Fitting a helical minibinder to ribosomal protein bL9

An exposed tyrosine sits on a helix of large ribosomal subunit protein bL9 from Bacillota, with a phenylalanine one turn away and an asparagine-bearing loop nearby. This patch is the target for an 86-residue minibinder. Every structure here is computed, and every effect on binding is a judgment from a model's assessment of the interface, not a measurement.

The target sequence is: MKVILLEDVNGLGKAEDVVDVAPGYANNFLLRKGLAVKLTPQNLNTVKTRRQAAEAKAARELAEAREIKEKISDQRFTLRIKMGAQGRLYGSVTNMDIAAVLEEAGYKVDRRGITVEEQIKEAGEYKVDIRLHPEVNAQFILDVVSKED

The starting binder is: SNEFDDLIDRMEDLLRGNPSLSPSIQQLLDRLRAAETPESRLEVLVELQNEFQELTDDEDEEFIMQIGELIQGLFAVVDAEEEAEQ

Predicted complex (target, then binder):
Amino acid sequence: MKVILLEDVNGLGKAEDVVDVAPGYANNFLLRKGLAVKLTPQNLNTVKTRRQAAEAKAARELAEAREIKEKISDQRFTLRIKMGAQGRLYGSVTNMDIAAVLEEAGYKVDRRGITVEEQIKEAGEYKVDIRLHPEVNAQFILDVVSKED
Amino acid sequence: SNEFDDLIDRMEDLLRGNPSLSPSIQQLLDRLRAAETPESRLEVLVELQNEFQELTDDEDEEFIMQIGELIQGLFAVVDAEEEAEQ
Repeated sequence: MKVILLEDVNGLGKAEDVVDVAPGYANNFLLRKGLAVKLTPQNLNTVKTRRQAAEAKAARELAEAREIKEKISDQRFTLRIKMGAQGRLYGSVTNMDIAAVLEEAGYKVDRRGITVEEQIKEAGEYKVDIRLHPEVNAQFILDVVSKED
Repeated sequence: SNEFDDLIDRMEDLLRGNPSLSPSIQQLLDRLRAAETPESRLEVLVELQNEFQELTDDEDEEFIMQIGELIQGLFAVVDAEEEAEQ
């Protein structure tokens, strides 16, 4: 019986391989567990369509991250925040505050990818690292200034 | 000679070279030898393959392929037994 693997299977093959196997192995394990589908023109087309869609999505996500990196790398973004005496904060700047500054500038980012070397407790310039994608990292300048109000 | 038992013997020989895998897999092989019907053999073989599927991260590829071939051989023997019963 010929089947198309949907996932890697130990001792048999990789995802998208066409393999010829014993019917009992296919029926009781591969097909039942959803690890493979029967080799038919319809199933082959479905597997190829899903792969093409996944590849297109991955390529789009990577391209979007690279575009954001190009636009924000070494750029200055200003965070205006209320401060106490002598320009010190009532706490520290959070990744949520930093993400909001980027979002205001038109860049939607995940705050969990933001890293700052030191706690931001006063006005000044800070280098901020951000992971936009597993393969894409950027660095920008955050200028923390007093909000007058 | 019994092809089914021969394949089990070969799998046990490979497992002696990798004792970290032995306890649960050996219990399944013992159950496989005791299974007398194609249905009971298939049930145990599915359990054996499930255990084997969980082991990829820690073993070399040649060993994994050898065990995989033996498991497929066991399924093929059961298929032939089912056909002979009809």

The binder meets the target with its third and fourth helices, reaching from the target's loop at N10 and G11 to its helical stretch of G24, Y25, N28 and F29. A script picks the replacements, and each mutant is built on and compared with the incumbent, the best design so far.

What does F52→Y do? The binder's F52, on helix 3, rests against target N10 and hydrogen-bonds to it through its own backbone. Predicted binding is weaker, and the starting design stays. The model cannot place the mutant reliably, so it is only a guess that the added hydroxyl is hard to accommodate beside the loop.

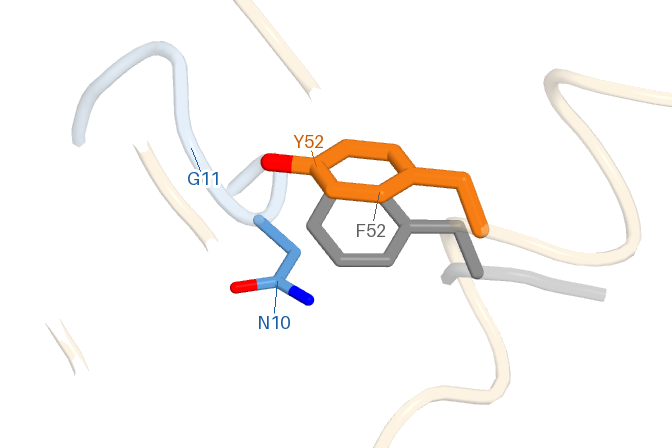
F52→Y beside target N10 and G11, with the old side chain in gray, the new one in orange and target residues in blue. Dashes in these pictures mark polar contacts in a single prediction; the description keeps to bonds found in a majority of the models.

What about V46→E with E54→G, both on helix 3? V46 lies against target N28, while E54 has no lasting contact. By the model, this mutant is less likely to bind, and no dependable arrangement emerges. A charge at a packed position could be costly, as could a helix-loosening glycine, but the two cannot be separated here.

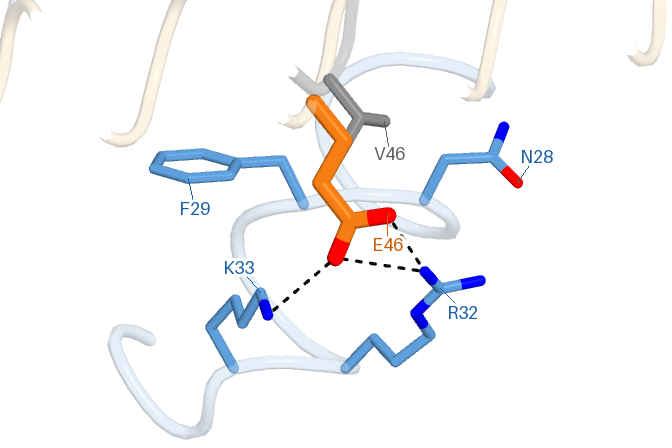
V46→E among target N28, F29, R32 and K33.

How does Q53→H fare? This helix 3 glutamine nestles against target N10 and hydrogen-bonds to the backbone of D8 and N10. Predicted binding is about the same, so glutamine stays. The histidine leans on target F29 instead, while the binder's V46 lets go of N28 and its F52 of N10. The new ring contact may offset those losses.

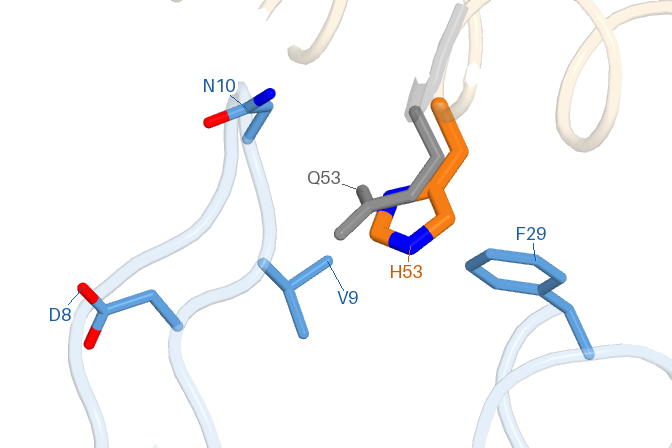
Q53→H with target D8, V9, N10 and F29.

Does T56→P change anything? T56, in the loop after the binder's helix 3, only grazes target N10. The model sees no real difference, and the replacement is not kept. Proline makes no lasting contact, and there was probably little to lose.

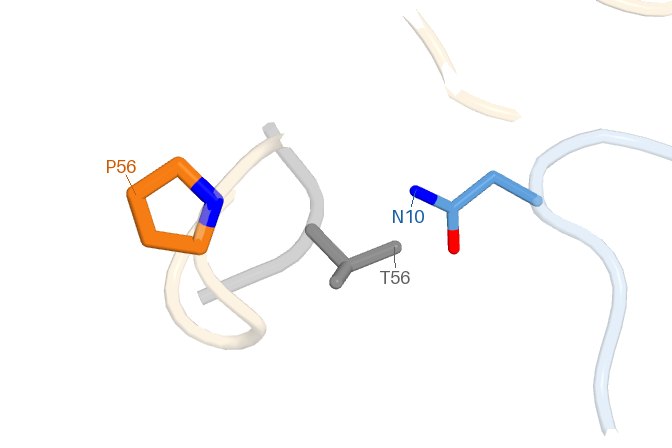
T56→P near target N10.

What happens with F52→L, which replaces the ring lying against target N10? Predicted binding is stronger, and this mutant becomes the incumbent. Leucine keeps both the packing and the backbone hydrogen bond. Around it, the binder's Q49 gains hydrogen bonds to target Y25 and the N10 backbone, and the backbone of binder L55 bonds to N10. A smaller side chain may let the helix settle against the loop, which would also fit the poorer result with tyrosine.

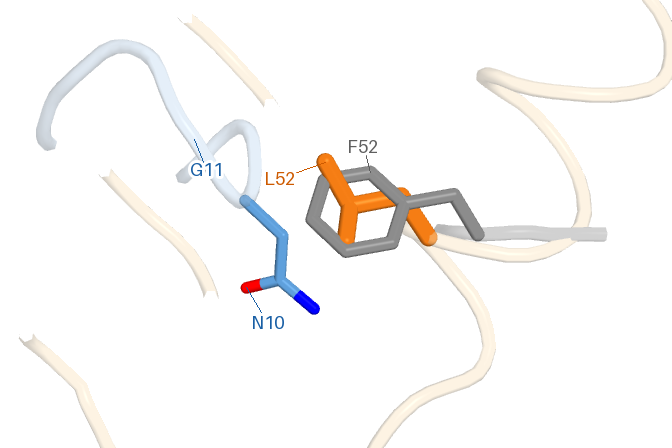
F52→L beside target N10 and G11.

How do N50→Q and D79→W work together? N50, on helix 3, hydrogen-bonds to target K33, and D79, on helix 4, to the backbone of target G24. The pair weakens predicted binding and is dropped. Q50 only brushes F29 and K33, W79 lies against G24 and N28, and the binder's L42 also meets N28. The added packing apparently fails to repay the lost hydrogen bonds, though neither replacement can be blamed alone.

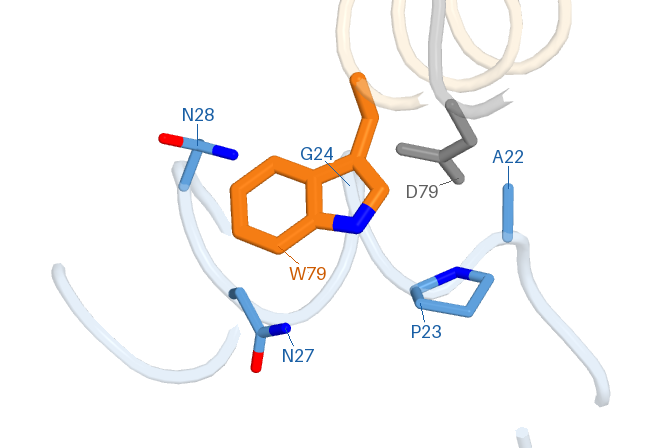
D79→W with target A22, P23, G24, N27 and N28.

What follows from I64→E and E69→D on helix 4? I64 sits against target N10, and E69 just reaches G11. The model rates this mutant less likely to bind. E64 still touches N10 and D69 has no regular partner. Although binder L42 gains contact with target N28, Q49 and L52 lose their hold on N10. A carboxylate in place of isoleucine may unsettle the fit around the loop, but it is not tested by itself.

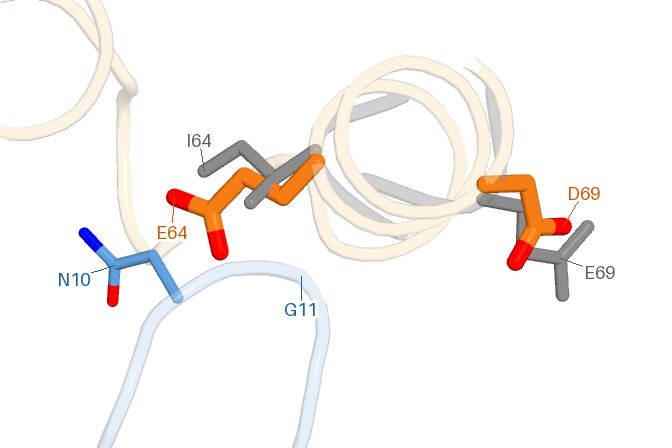
I64→E and E69→D near target N10 and G11.

What do Q53→N and Q72→Y do? Q53 touches target V9 and bonds to the backbone of D8 and N10, while Q72, on helix 4, rests on target Y25. Predicted binding is far weaker, with no trustworthy placement of the binder. Asparagine may be too short for the loop, tyrosine too bulky beside Y25, or both.

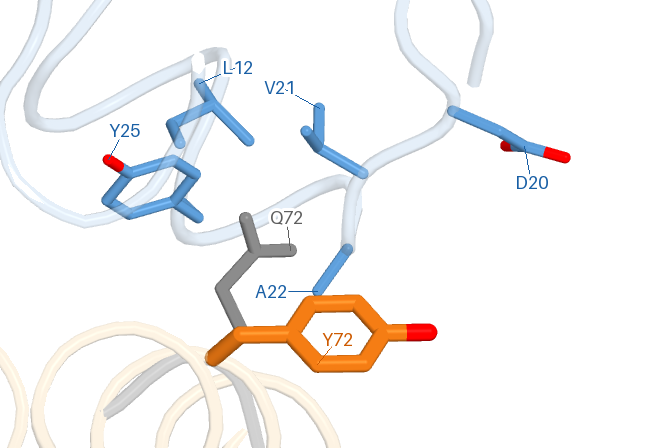
Q72→Y laid onto the earlier design's pose, with target L12, D20, V21, A22 and Y25.

And Q72→N, shortening the glutamine that rests on target Y25? This mutant is more likely to bind, by the model, and takes over as incumbent, carrying L52 with it. Asparagine stays against Y25 and adds a hydrogen bond to the backbone of target A22. Removing a methylene seems to put the amide where that backbone can use it.

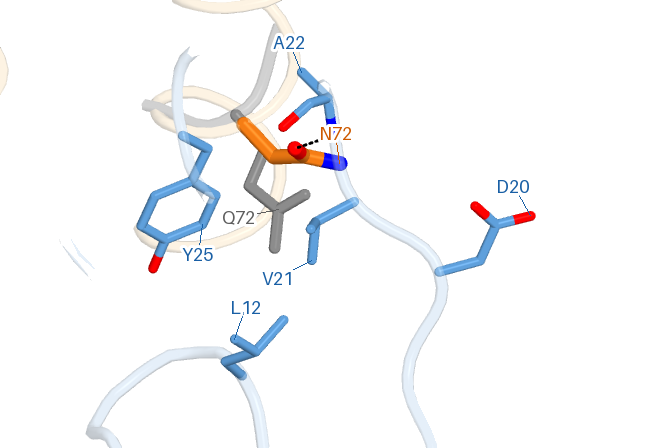
Q72→N with target L12, D20, V21, A22 and Y25.

What does N72→L make of the same spot, where asparagine touches target Y25 and bonds to A22? Predicted binding falls sharply, so N72 stays. The model finds no convincing arrangement for the complex. Leucine is close to asparagine in size but its side chain cannot hydrogen-bond, which suggests that this position needs polarity as well as a compact shape.

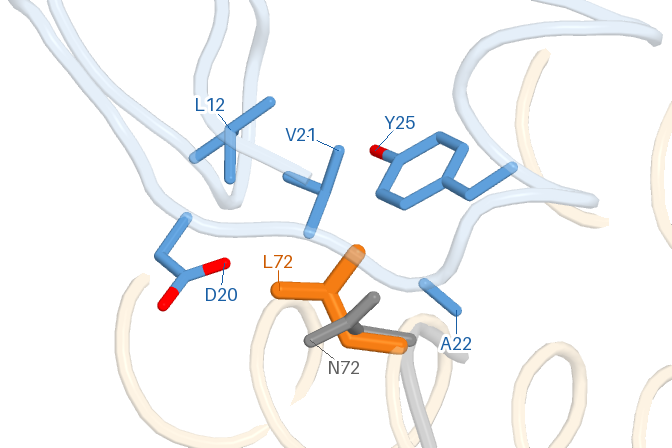
N72→L laid onto the earlier design's pose, with target L12, D20, V21, A22 and Y25.

How about L42→Q with N50→D? In the incumbent, these helix 3 residues make only glancing contact, L42 with target N28 and N50 with F29 and K33. Predicted binding holds level, and neither is kept. Q42 remains marginal, D50 forms a salt bridge with K33, and binder V46 picks up F29. An exposed salt bridge may gain little because water already satisfies both charges.

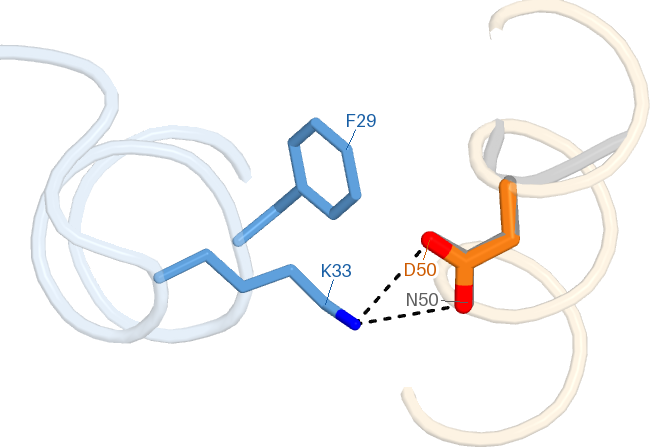
N50→D beside target F29 and K33.

Does L55→R matter? This binder loop residue hydrogen-bonds to target N10 through its backbone. The mutant is about as likely to bind as the incumbent, by the model, and leucine stays. Arginine makes the same bond, as one might expect of a contact that does not use the side chain.

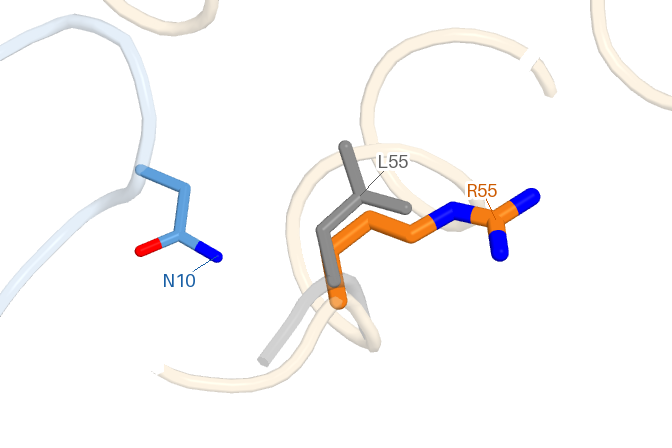
L55→R near target N10.

What comes of Q49→L with E62→K? Q49, on helix 3, lies across target Y25 and F29 and hydrogen-bonds to Y25 and the N10 backbone; E62, on helix 4, has no stable contact. Predicted binding strengthens, and both replacements enter the incumbent. L49 gives up the hydrogen bonds but stays on both rings, and K62 finds no partner. Binder Q53 now presses against N10 and F29, while losing its bond to D8 and the one from its own backbone to N10. A hydrophobic side chain on aromatic rings is the likelier explanation, although a contribution from the charge reversal cannot be excluded.

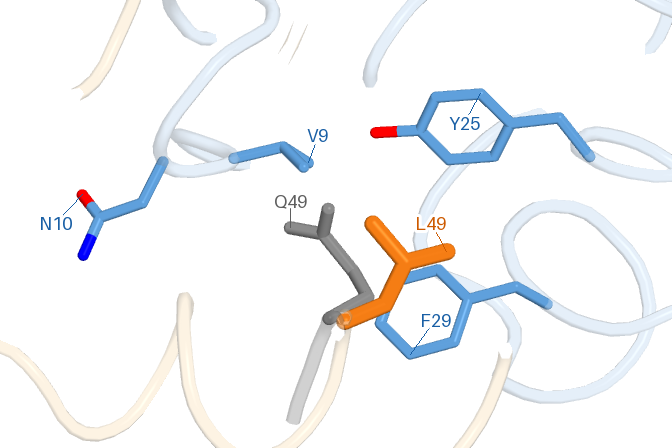
Q49→L with target V9, N10, Y25 and F29.

What is the effect of Q53→S? The glutamine now touches target V9, N10 and F29 and bonds to the N10 backbone. The model calls binding weaker, and Q53 stays. Serine scarcely reaches N10, and a salt bridge between binder E61 and target K14 disappears. Reach seems to matter here, consistent with the larger histidine being tolerated earlier.

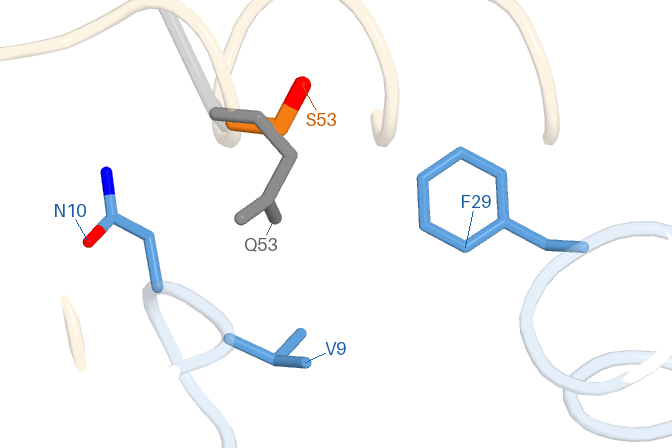
Q53→S with target V9, N10 and F29.

How does M65→Q turn out? The methionine, on helix 4, covers target G11 and L12. Predicted binding is essentially unchanged, and the incumbent stands. Glutamine keeps G11 but not L12, suggesting that the L12 contact is dispensable.

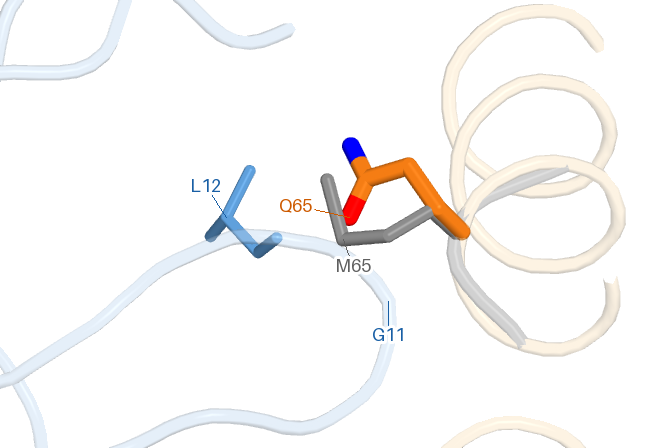
M65→Q beside target G11 and L12.

What about S24→R, on the binder's helix 2, where serine has no persistent contact with the target? The prediction hardly moves, and the replacement is left behind. Arginine makes no contact either, presumably because it is too far from the interface.

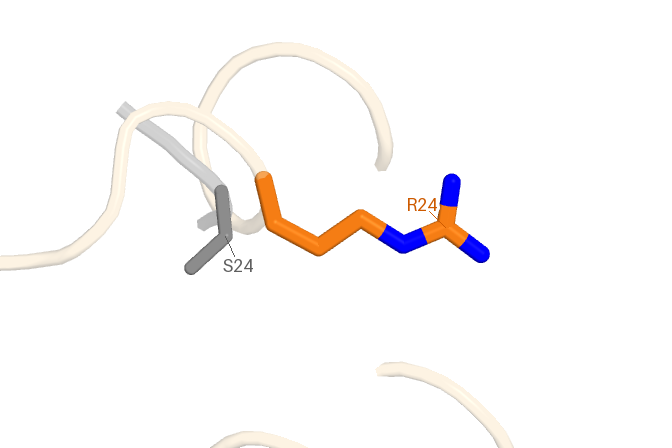
S24→R, with no target residue close enough to be drawn.

What if P19→G accompanies M65→Q? P19, on helix 2, is clear of the target, while M65 lies over G11 and L12. This combination is less likely to bind, by the model. G19 stays out of contact and Q65 only skims G11. Binder L52 loses its hold on N10 and Q53 its bond to that backbone, though L42 and I71 gain contact with target N28 and Y25, respectively. Since M65→Q alone is neutral, the glycine or the pairing is implicated, but the contacts do not explain how it acts from a distance.

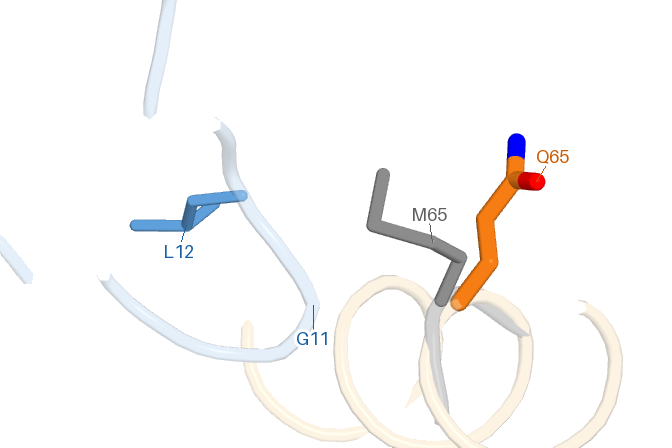
M65→Q, from the mutant also carrying P19→G, with target G11 and L12.

And if L42→Q accompanies M65→Q? L42 brushes target N28, and M65 again starts on G11 and L12. Predicted binding is much the same, so the incumbent remains. Q42 still grazes N28, Q65 keeps G11, and the salt bridge from binder E61 to target K14 is lost, which suggests that this bridge is not essential.

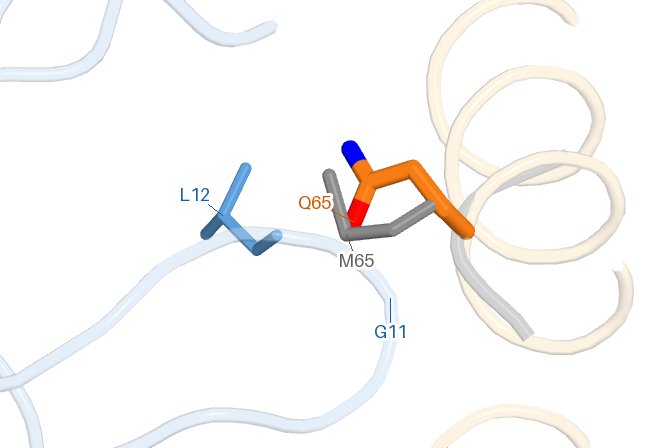
M65→Q, from the mutant also carrying L42→Q, with target G11 and L12.

The best design overall carries Q49→L, F52→L, E62→K and Q72→N. Its predicted binding is far stronger than that of the start, and the model is confident of its interface.

Its sequence is: SNEFDDLIDRMEDLLRGNPSLSPSIQQLLDRLRAAETPESRLEVLVELLNELQELTDDEDEKFIMQIGELINGLFAVVDAEEEAEQ

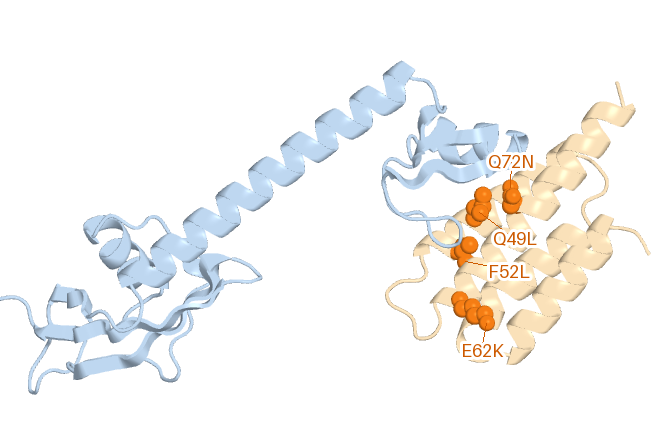
The whole final complex, with the target in pale blue, the binder in pale orange and side chains that differ from the start as orange spheres.

The predictions favor a binder that covers the target's aromatic pair while hydrogen-bonding to the exposed backbone nearby. On binder helix 3, that means leucine at 49 against target Y25 and F29 (tested only alongside K62), leucine in preference to an aromatic ring at 52, and a side chain with glutamine's reach at 53. The binder backbone at 52 and 55 holds target N10. On helix 4, the clearest preference is a short amide at 72, touching Y25 and bonding to the A22 backbone. It is supported by hydrophobic I64 against N10, aromatic F75 over G24 and Y25, and D79 bonded to the G24 backbone.

The predictions disfavor leucine at binder position 72, tyrosine at 52 and serine at 53. With less certainty, since these come in pairs, they also discourage glutamate at 46 or 64, large aromatics at 72 or 79, and glycine in the helices. The single replacements at 24, 55, 56 and 65 leave predicted binding about where it was, as does the mutant that adds a salt bridge to target K33.